The starting design is a 68-residue helical minibinder set against an anti-sigma factor antagonist from Geobacteraceae.

Target: MKIETLTERGALVVVVTGRLDAVTAPAYVERLREELAGGARRLVMDCSGLEYVSSAGLRAILLVSKDLTRIGGTEVYCGLQQQAMEIFKMSGFASIIQIHDTRDAALQSLSQAPPDFSQKQETG

Starting design: MIEEIEELFASFIRKFITEDLDEEELDRLKDEYLERFRELVRDDPDDEEVRRYIRFFKRLTRALIPEP

Structure prediction before any mutation:
Amino acid sequence: MKIETLTERGALVVVVTGRLDAVTAPAYVERLREELAGGARRLVMDCSGLEYVSSAGLRAILLVSKDLTRIGGTEVYCGLQQQAMEIFKMSGFASIIQIHDTRDAALQSLSQAPPDFSQKQETG
Amino acid sequence: MIEEIEELFASFIRKFITEDLDEEELDRLKDEYLERFRELVRDDPDDEEVRRYIRFFKRLTRALIPEP
């Protein structure tokens, strides 16, 4: 499993390649937590190279989603392959997140979607 | 029916992500949702798709709550 990052349009693009399973999940969580600690708050999860996700892999994804939610961040997903999409749908996670076909569509959605600030952003 | 199952699982996952639950609270939530799932599929326990979802959810909830 390989994780590469780059910054584009104010978002951290996280490119995940290979298999996310019990063996690789700890490294996934550790790397993403480092990025959040470094200040990343708007993430594009580029899963175009992600070939397999186990239950332990999904747990890792959910842990990062939980961490990101706690700090007020946001994430979108793109490029999910068939097996990963099936896991996301069966778990119900697919109905919680935004999934796009391409990285560019995902990046565009972060700039267009109104932030969920119904509680508060610019009260005044 | 599958939509209802996925909606139930989504509700569970949403709580996991948004609420600050300790291990005991998460275990109780897991048990609650397993019982709700069993009631939801009570009339179709042998349905092939239903059994596939049961196995998946059990694996996922086991992964979410680390064993000692």

The binder presents its first and third helices to a largely helical site. From the first, Ile13, Arg14, Phe16 and Ile17 cover a patch that includes target Leu62, Leu63, Phe93 and Ile96. From the third, Tyr53, Phe56 and Leu60 reach target Leu58, Ile87, Met90 and Ser91, while Arg52 forms a salt bridge with target Glu86. All structures and binding effects described here are computed, and none is measured.

Round 1 combines R14Q, F16E and A63S. Binder Arg14 lies against target Ile96, Phe16 against target Leu62, Leu63 and Lys66, and Ala63 against target Arg59. The predicted hold on the target is much looser than that of the baseline, the best design so far. Gln14 and Glu16 only graze the target, and Ser63 loses contact. A charge facing two leucines is a plausible cost, though the three effects cannot be separated.

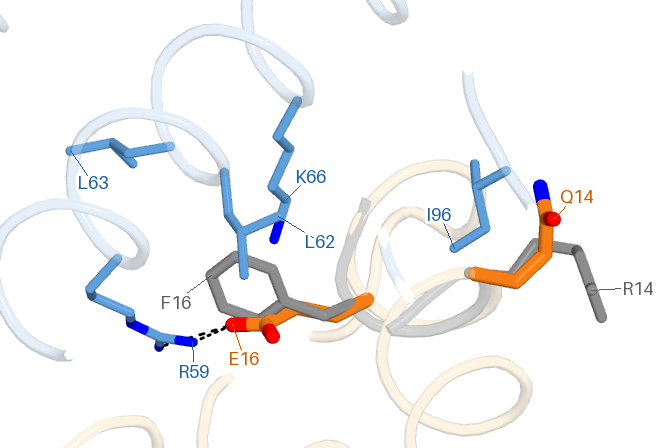
F16E and R14Q near target Arg59, Leu62, Leu63, Lys66 and Ile96, with old side chains gray, new ones orange and target residues blue. These views use one predicted model apiece and draw its polar contacts as dashes; the discussion ignores those that don't recur across predictions.

Round 2 tests E67H at a binder loop position with no stable target contact. Predicted affinity rises, and this design becomes the baseline. His67 also stays clear of the target, although binder Phe56 now reaches target Leu58. The contacts do not readily explain the gain.

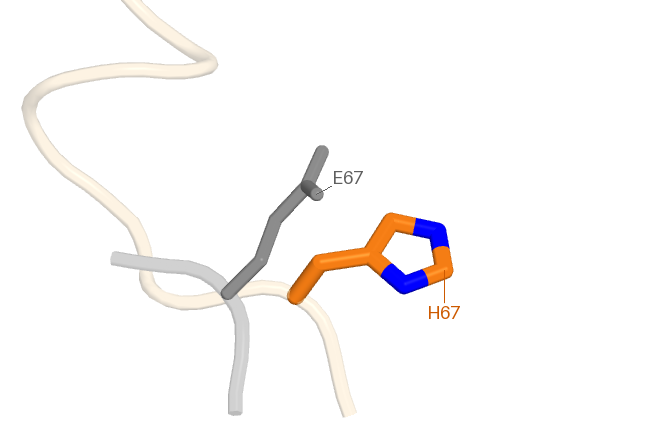
E67H, with no target residue close enough to draw.

Round 3 makes R14F, Y53I and L60I, at binder positions touching target Ile96, Met90 and Leu58, respectively. The computed change in binding is a large decrease. Each new residue keeps that partner and Ile60 adds target Ser55, but binder Glu6 leaves target Lys89. Hydrophobic character alone is apparently insufficient, and the β-branched isoleucines may suit the helix poorly.

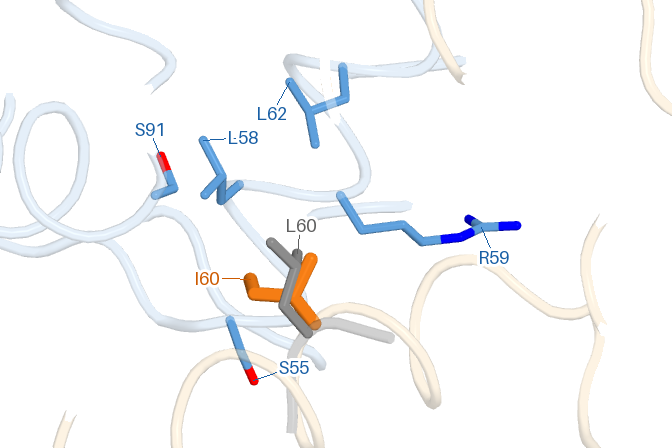
L60I near target Ser55, Leu58, Arg59, Leu62 and Ser91.

Round 4 introduces I13L, where binder Ile13 rests on target Leu62 and Ile96. Built into the baseline, the substitution preserves predicted binding and is not retained. Leu13 keeps both partners and adds target Ser91 and Phe93. Either isomer seems to fill this hydrophobic patch adequately.

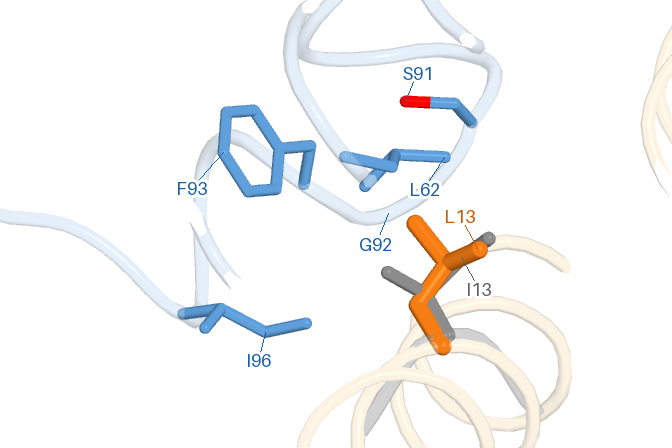
I13L near target Leu62, Ser91, Gly92, Phe93 and Ile96.

Round 5 tests F16W. Binder Phe16 covers target Leu62, Leu63 and Lys66, and its backbone hydrogen-bonds to the lysine. The modelled effect is essentially null, and the baseline stands. Trp16 keeps the leucines and the hydrogen bond but no longer packs against Lys66, suggesting that a larger ring fits without adding anything.

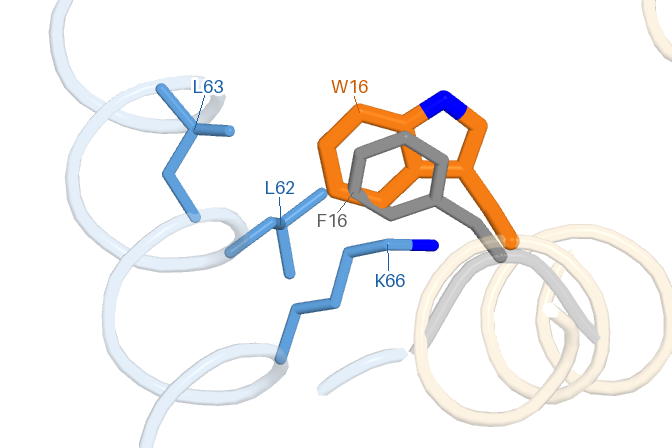
F16W near target Leu62, Leu63 and Lys66.

Round 6 combines I13V, L21E and A63I. Binder Ile13 contacts target Leu62 and Ile96, Leu21 brushes target Lys66, and Ala63 meets target Arg59. The predicted hold is much looser. Val13 keeps its partners and Ile63 adds target Ser55, but Glu21 makes no contact, and binder Phe16 and Phe56 lose packing against target Lys66 and Leu58, respectively. The smaller valine may fill its patch less well, but it is not tested alone.

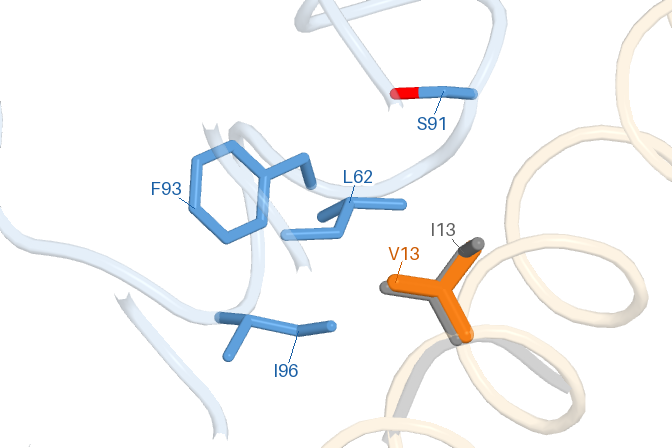
I13V near target Leu62, Ser91, Phe93 and Ile96.

Round 7 makes A10Q, E19M and L60N. Binder Ala10 sits against target Gly92, the Glu19 backbone bonds to target Lys66, and Leu60 touches target Leu58. Much predicted affinity is lost. Gln10 extends to target Ser95 and Ile96, Met19 keeps the backbone bond, and Asn60 trades Leu58 for a hydrogen bond to target Ser55. That polar contact may be a poor exchange for hydrophobic packing.

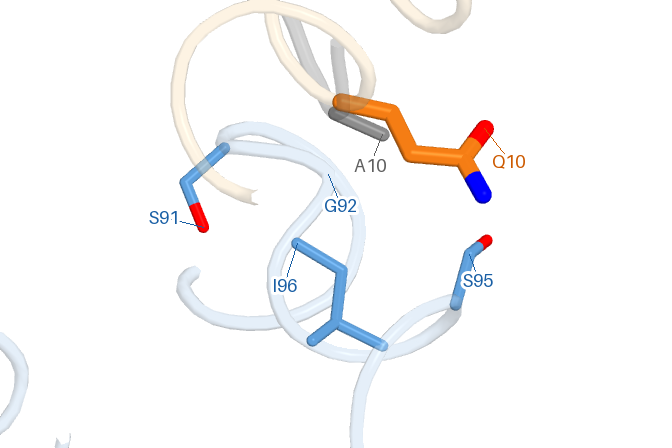
A10Q near target Ser91, Gly92, Ser95 and Ile96.

Round 8 combines A10G, R59E and A63E. Binder Ala10 touches target Gly92, binder Arg59 grazes target Ser55, and binder Ala63 contacts target Arg59, including through a backbone hydrogen bond. Computed binding increases, and all three substitutions enter the baseline. Gly10 makes only light contact, Glu59 hydrogen-bonds to target Ser55, and Glu63 keeps the backbone bond while spreading over target Ser55, Ala56 and Arg59. Removing a positive charge and adding negative ones near the target arginine may help, although no salt bridge to it appears and no substitution is isolated.

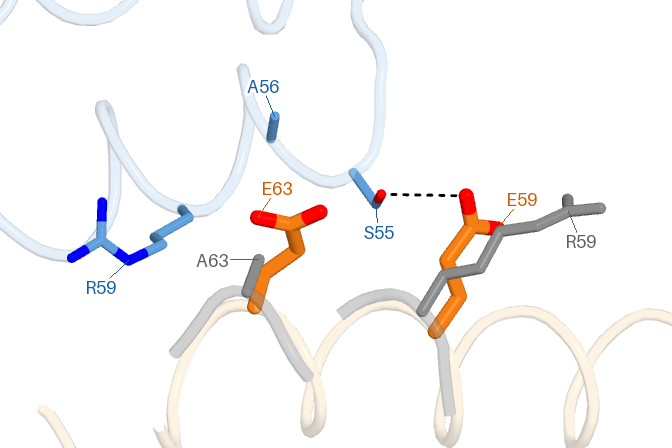
A63E and R59E near target Ser55, Ala56 and Arg59.

Round 9 repeats F16W in this background, where binder Phe16 still covers target Leu62, Leu63 and Lys66. The substitution preserves predicted binding and is not adopted. Trp16 keeps all these partners, again suggesting that either aromatic ring serves.

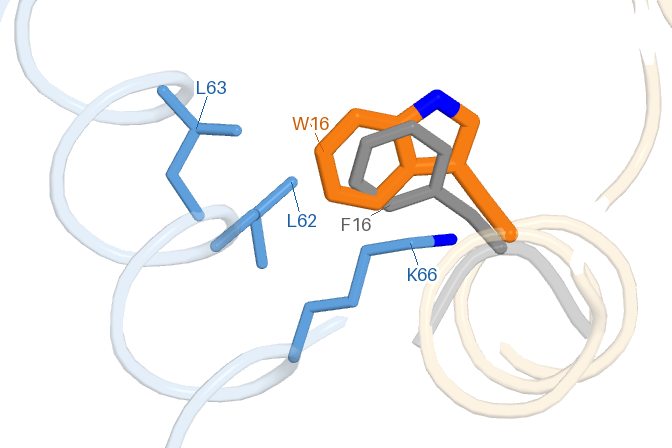
F16W near target Leu62, Leu63 and Lys66.

Round 10 tests K30V in the binder's second helix, where Lys30 has no stable target contact. The predicted effect is about null, and the baseline stands. Val30 is likewise off the interface, which probably explains the indifference.

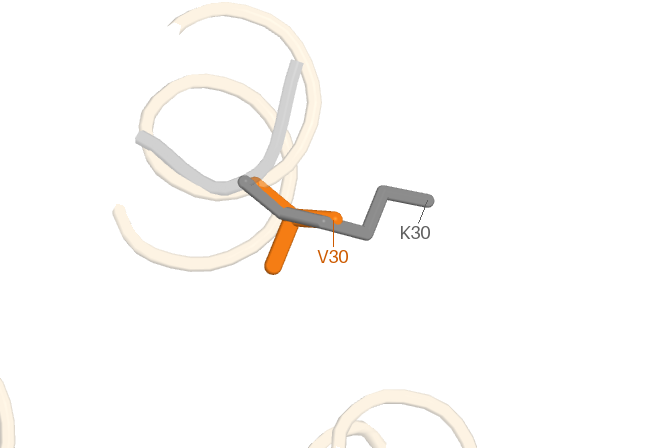
K30V, with no target residue close enough to draw.

Round 11 makes I17V, F56M and E59D. Binder Ile17 contacts target Ser65, Thr69 and Phe93, Phe56 spans target Ser55, Leu58, Ile87, Met90 and Ser91, and Glu59 bonds to target Ser55. The modelled hold is far looser. Val17 keeps only Ser65, Met56 loses Ser55 and Leu58, and Asp59 loses the hydrogen bond. Both helices shed contacts, and the shorter reach at binder position 17 is one possible cause.

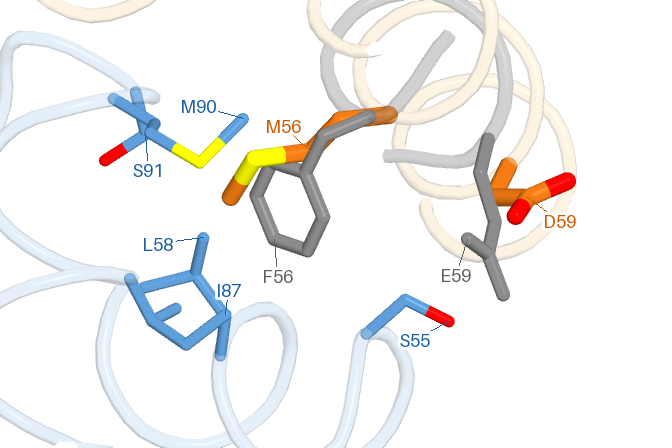
F56M and E59D near target Ser55, Leu58, Ile87, Met90 and Ser91.

Round 12 combines F16W, Y53R and F56L. Binder Phe16 covers target Leu62, Leu63 and Lys66, while Tyr53 and the broadly contacting Phe56 share target Met90. Predicted affinity falls. Trp16 and Arg53 keep their partners, but Leu56 retains only target Ser55 and Met90. Because F16W is neutral alone, the cost probably comes from the third helix, perhaps from placing a charge against the methionine.

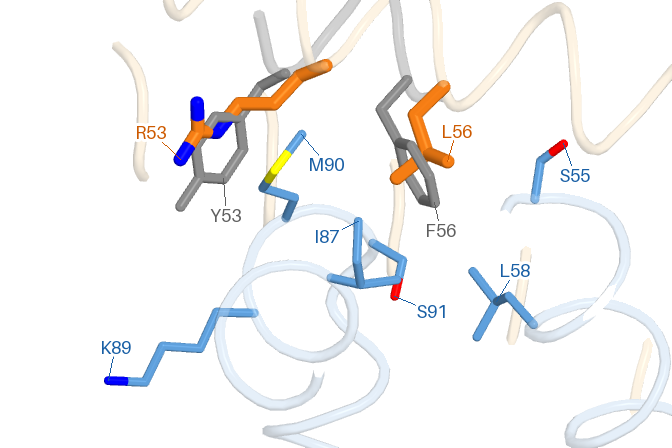
F56L and Y53R near target Ser55, Leu58, Ile87, Lys89, Met90 and Ser91.

Round 13 makes G10L, R14M and L64Y. Binder Gly10 skims the target around Gly92, Arg14 lies on target Ile96, and Leu64 touches target Arg59 and Leu62. Computed binding decreases sharply. Leu10 gains no firm contact, Met14 keeps Ile96, and Tyr64 loses Leu62. Binder Ile13 and Ile17 also lose target Ile96 and Thr69, respectively, so the added bulk may displace the first helix.

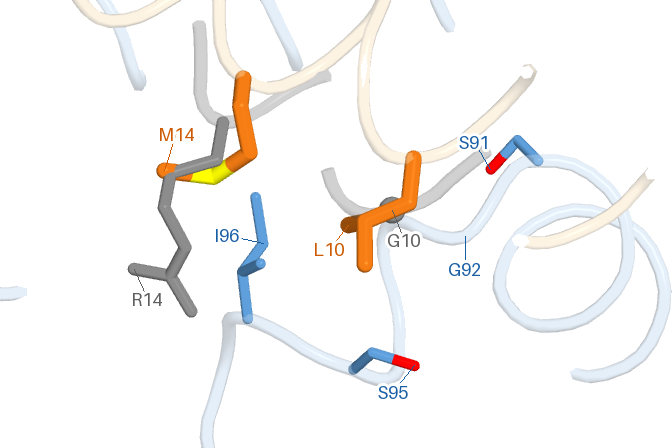
G10L and R14M near target Ser91, Gly92, Ser95 and Ile96.

Round 14 combines E7S, E19N and D20E. Binder Glu7 brushes target Ser95, the Glu19 backbone bonds to target Lys66, and Asp20 grazes the same lysine. Together the substitutions greatly loosen predicted binding. Asn19 bonds more extensively to Lys66, but Ser7 and Glu20 make no stable contact, and binder Glu6 and Ile17 leave target Lys89 and Thr69. Lost negative charge may contribute, though the contacts give no clear explanation.

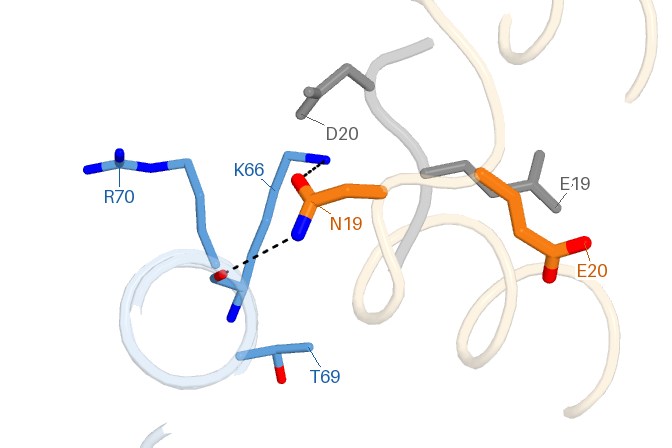
E19N and D20E near target Lys66, Thr69 and Arg70.

Round 15 makes E6I, E59I and L60M. Binder Glu6 contacts target Lys89 and Ser95, Glu59 bonds to target Ser55, and Leu60 touches target Leu58 and Leu62. The predicted effect is strongly unfavorable. Ile6 and Ile59 only graze the target, Met60 loses Leu58, and the salt bridge from binder Arg52 to target Glu86 disappears. Weaker packing and the loss of polar contacts at the rim may both matter.

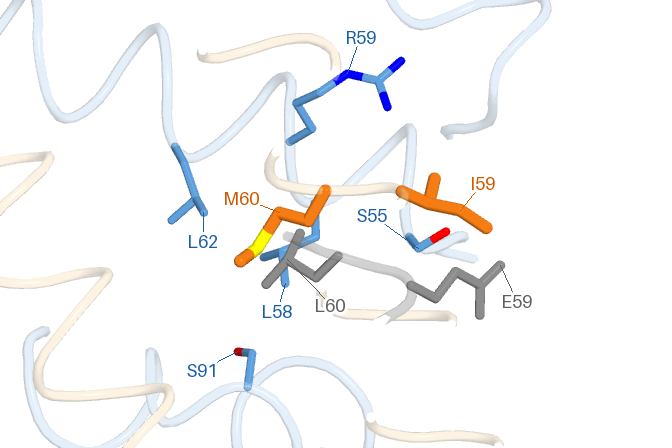
L60M and E59I near target Ser55, Leu58, Arg59, Leu62 and Ser91.

Round 16 combines R14N, F16Q and Y53W, replacing binder residues that contact target Ile96, the Leu62–Leu63 patch and Met90, respectively. The predicted hold is much looser. The complex cannot be modelled reliably, so new contacts are unknown. As in round 1, small or polar replacements at binder positions 14 and 16 may leave hydrophobic target surface poorly covered.

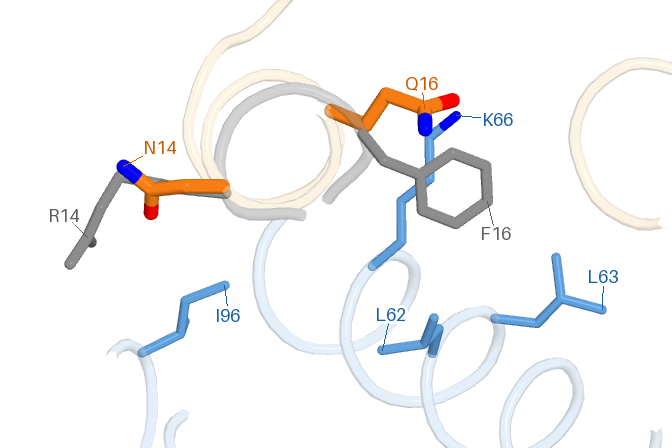
F16Q and R14N near target Leu62, Leu63, Lys66 and Ile96.

Round 17 makes E19D, F56A and E59A. The binder's Glu19 backbone bonds to target Lys66, Phe56 stretches from target Ser55 to Ser91, and Glu59 bonds to target Ser55. Predicted affinity is neither gained nor lost, and the baseline stands. Asp19 keeps the backbone bond, Ala56 touches only target Met90, and Ala59 loses its hydrogen bond. The contacts do not explain this tolerance, which suggests that neither the ring nor that bond is essential.

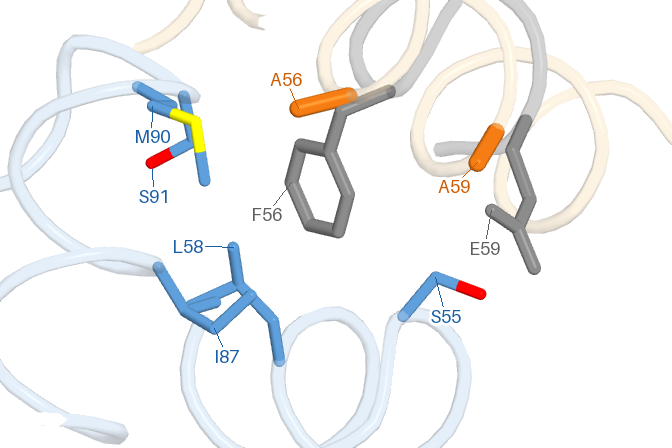
F56A and E59A near target Ser55, Leu58, Ile87, Met90 and Ser91.

Round 18 combines E4R, Y53R and I54F. Of these binder residues, only Tyr53 has a stable target contact, with Met90. Computed binding decreases. Arg53 still touches Met90, while Arg4 and Phe54 remain off the interface. Y53R is shared with round 12, suggesting that arginine is a poor fit here, possibly because target Lys89 is nearby.

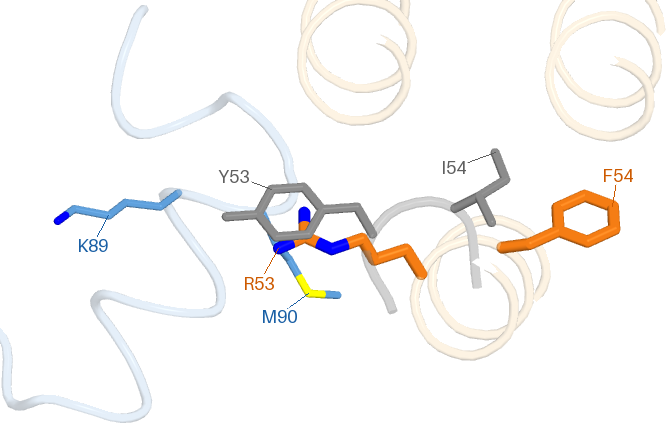
Y53R and I54F near target Lys89 and Met90.

The best design is that of round 8, carrying A10G, R59E, A63E and E67H. It is predicted to bind far better than the starting design, with a confidently modelled interface.

Final design: MIEEIEELFGSFIRKFITEDLDEEELDRLKDEYLERFRELVRDDPDDEEVRRYIRFFKELTRELIPHP

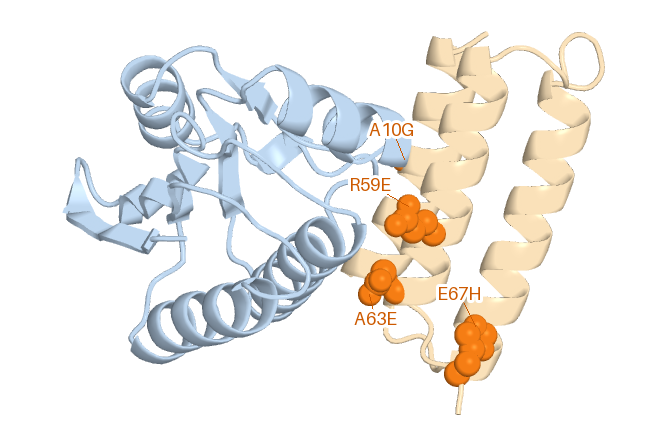
The final complex, with the target pale blue, the binder pale orange and side chains that differ from the start as orange spheres.

The predictions favor hydrophobic coverage of target Leu58, Leu62, Leu63, Phe93 and Ile96. On the binder, this means isoleucine or leucine at position 13, phenylalanine or tryptophan at 16, and retention of Ile17, Leu60 and Leu64. Arg14 against target Ile96 and Tyr53 against target Met90 also appear worth keeping, since every design replacing either is predicted to bind less well. Binder Phe56 makes broad contact but appears replaceable by alanine in at least one context.

At the rim, the predictions favor a small binder residue at position 10 beside target Gly92, glutamates at 59 and 63 near target Ser55 and Arg59, and His67, whose benefit is unexplained. The best design also keeps binder Glu6 against target Lys89 and binder Arg52 against target Glu86. The predictions argue against polar residues at binder positions 16 and 60, bulk at 10 and arginine at 53, although these cautions all rest on combined substitutions.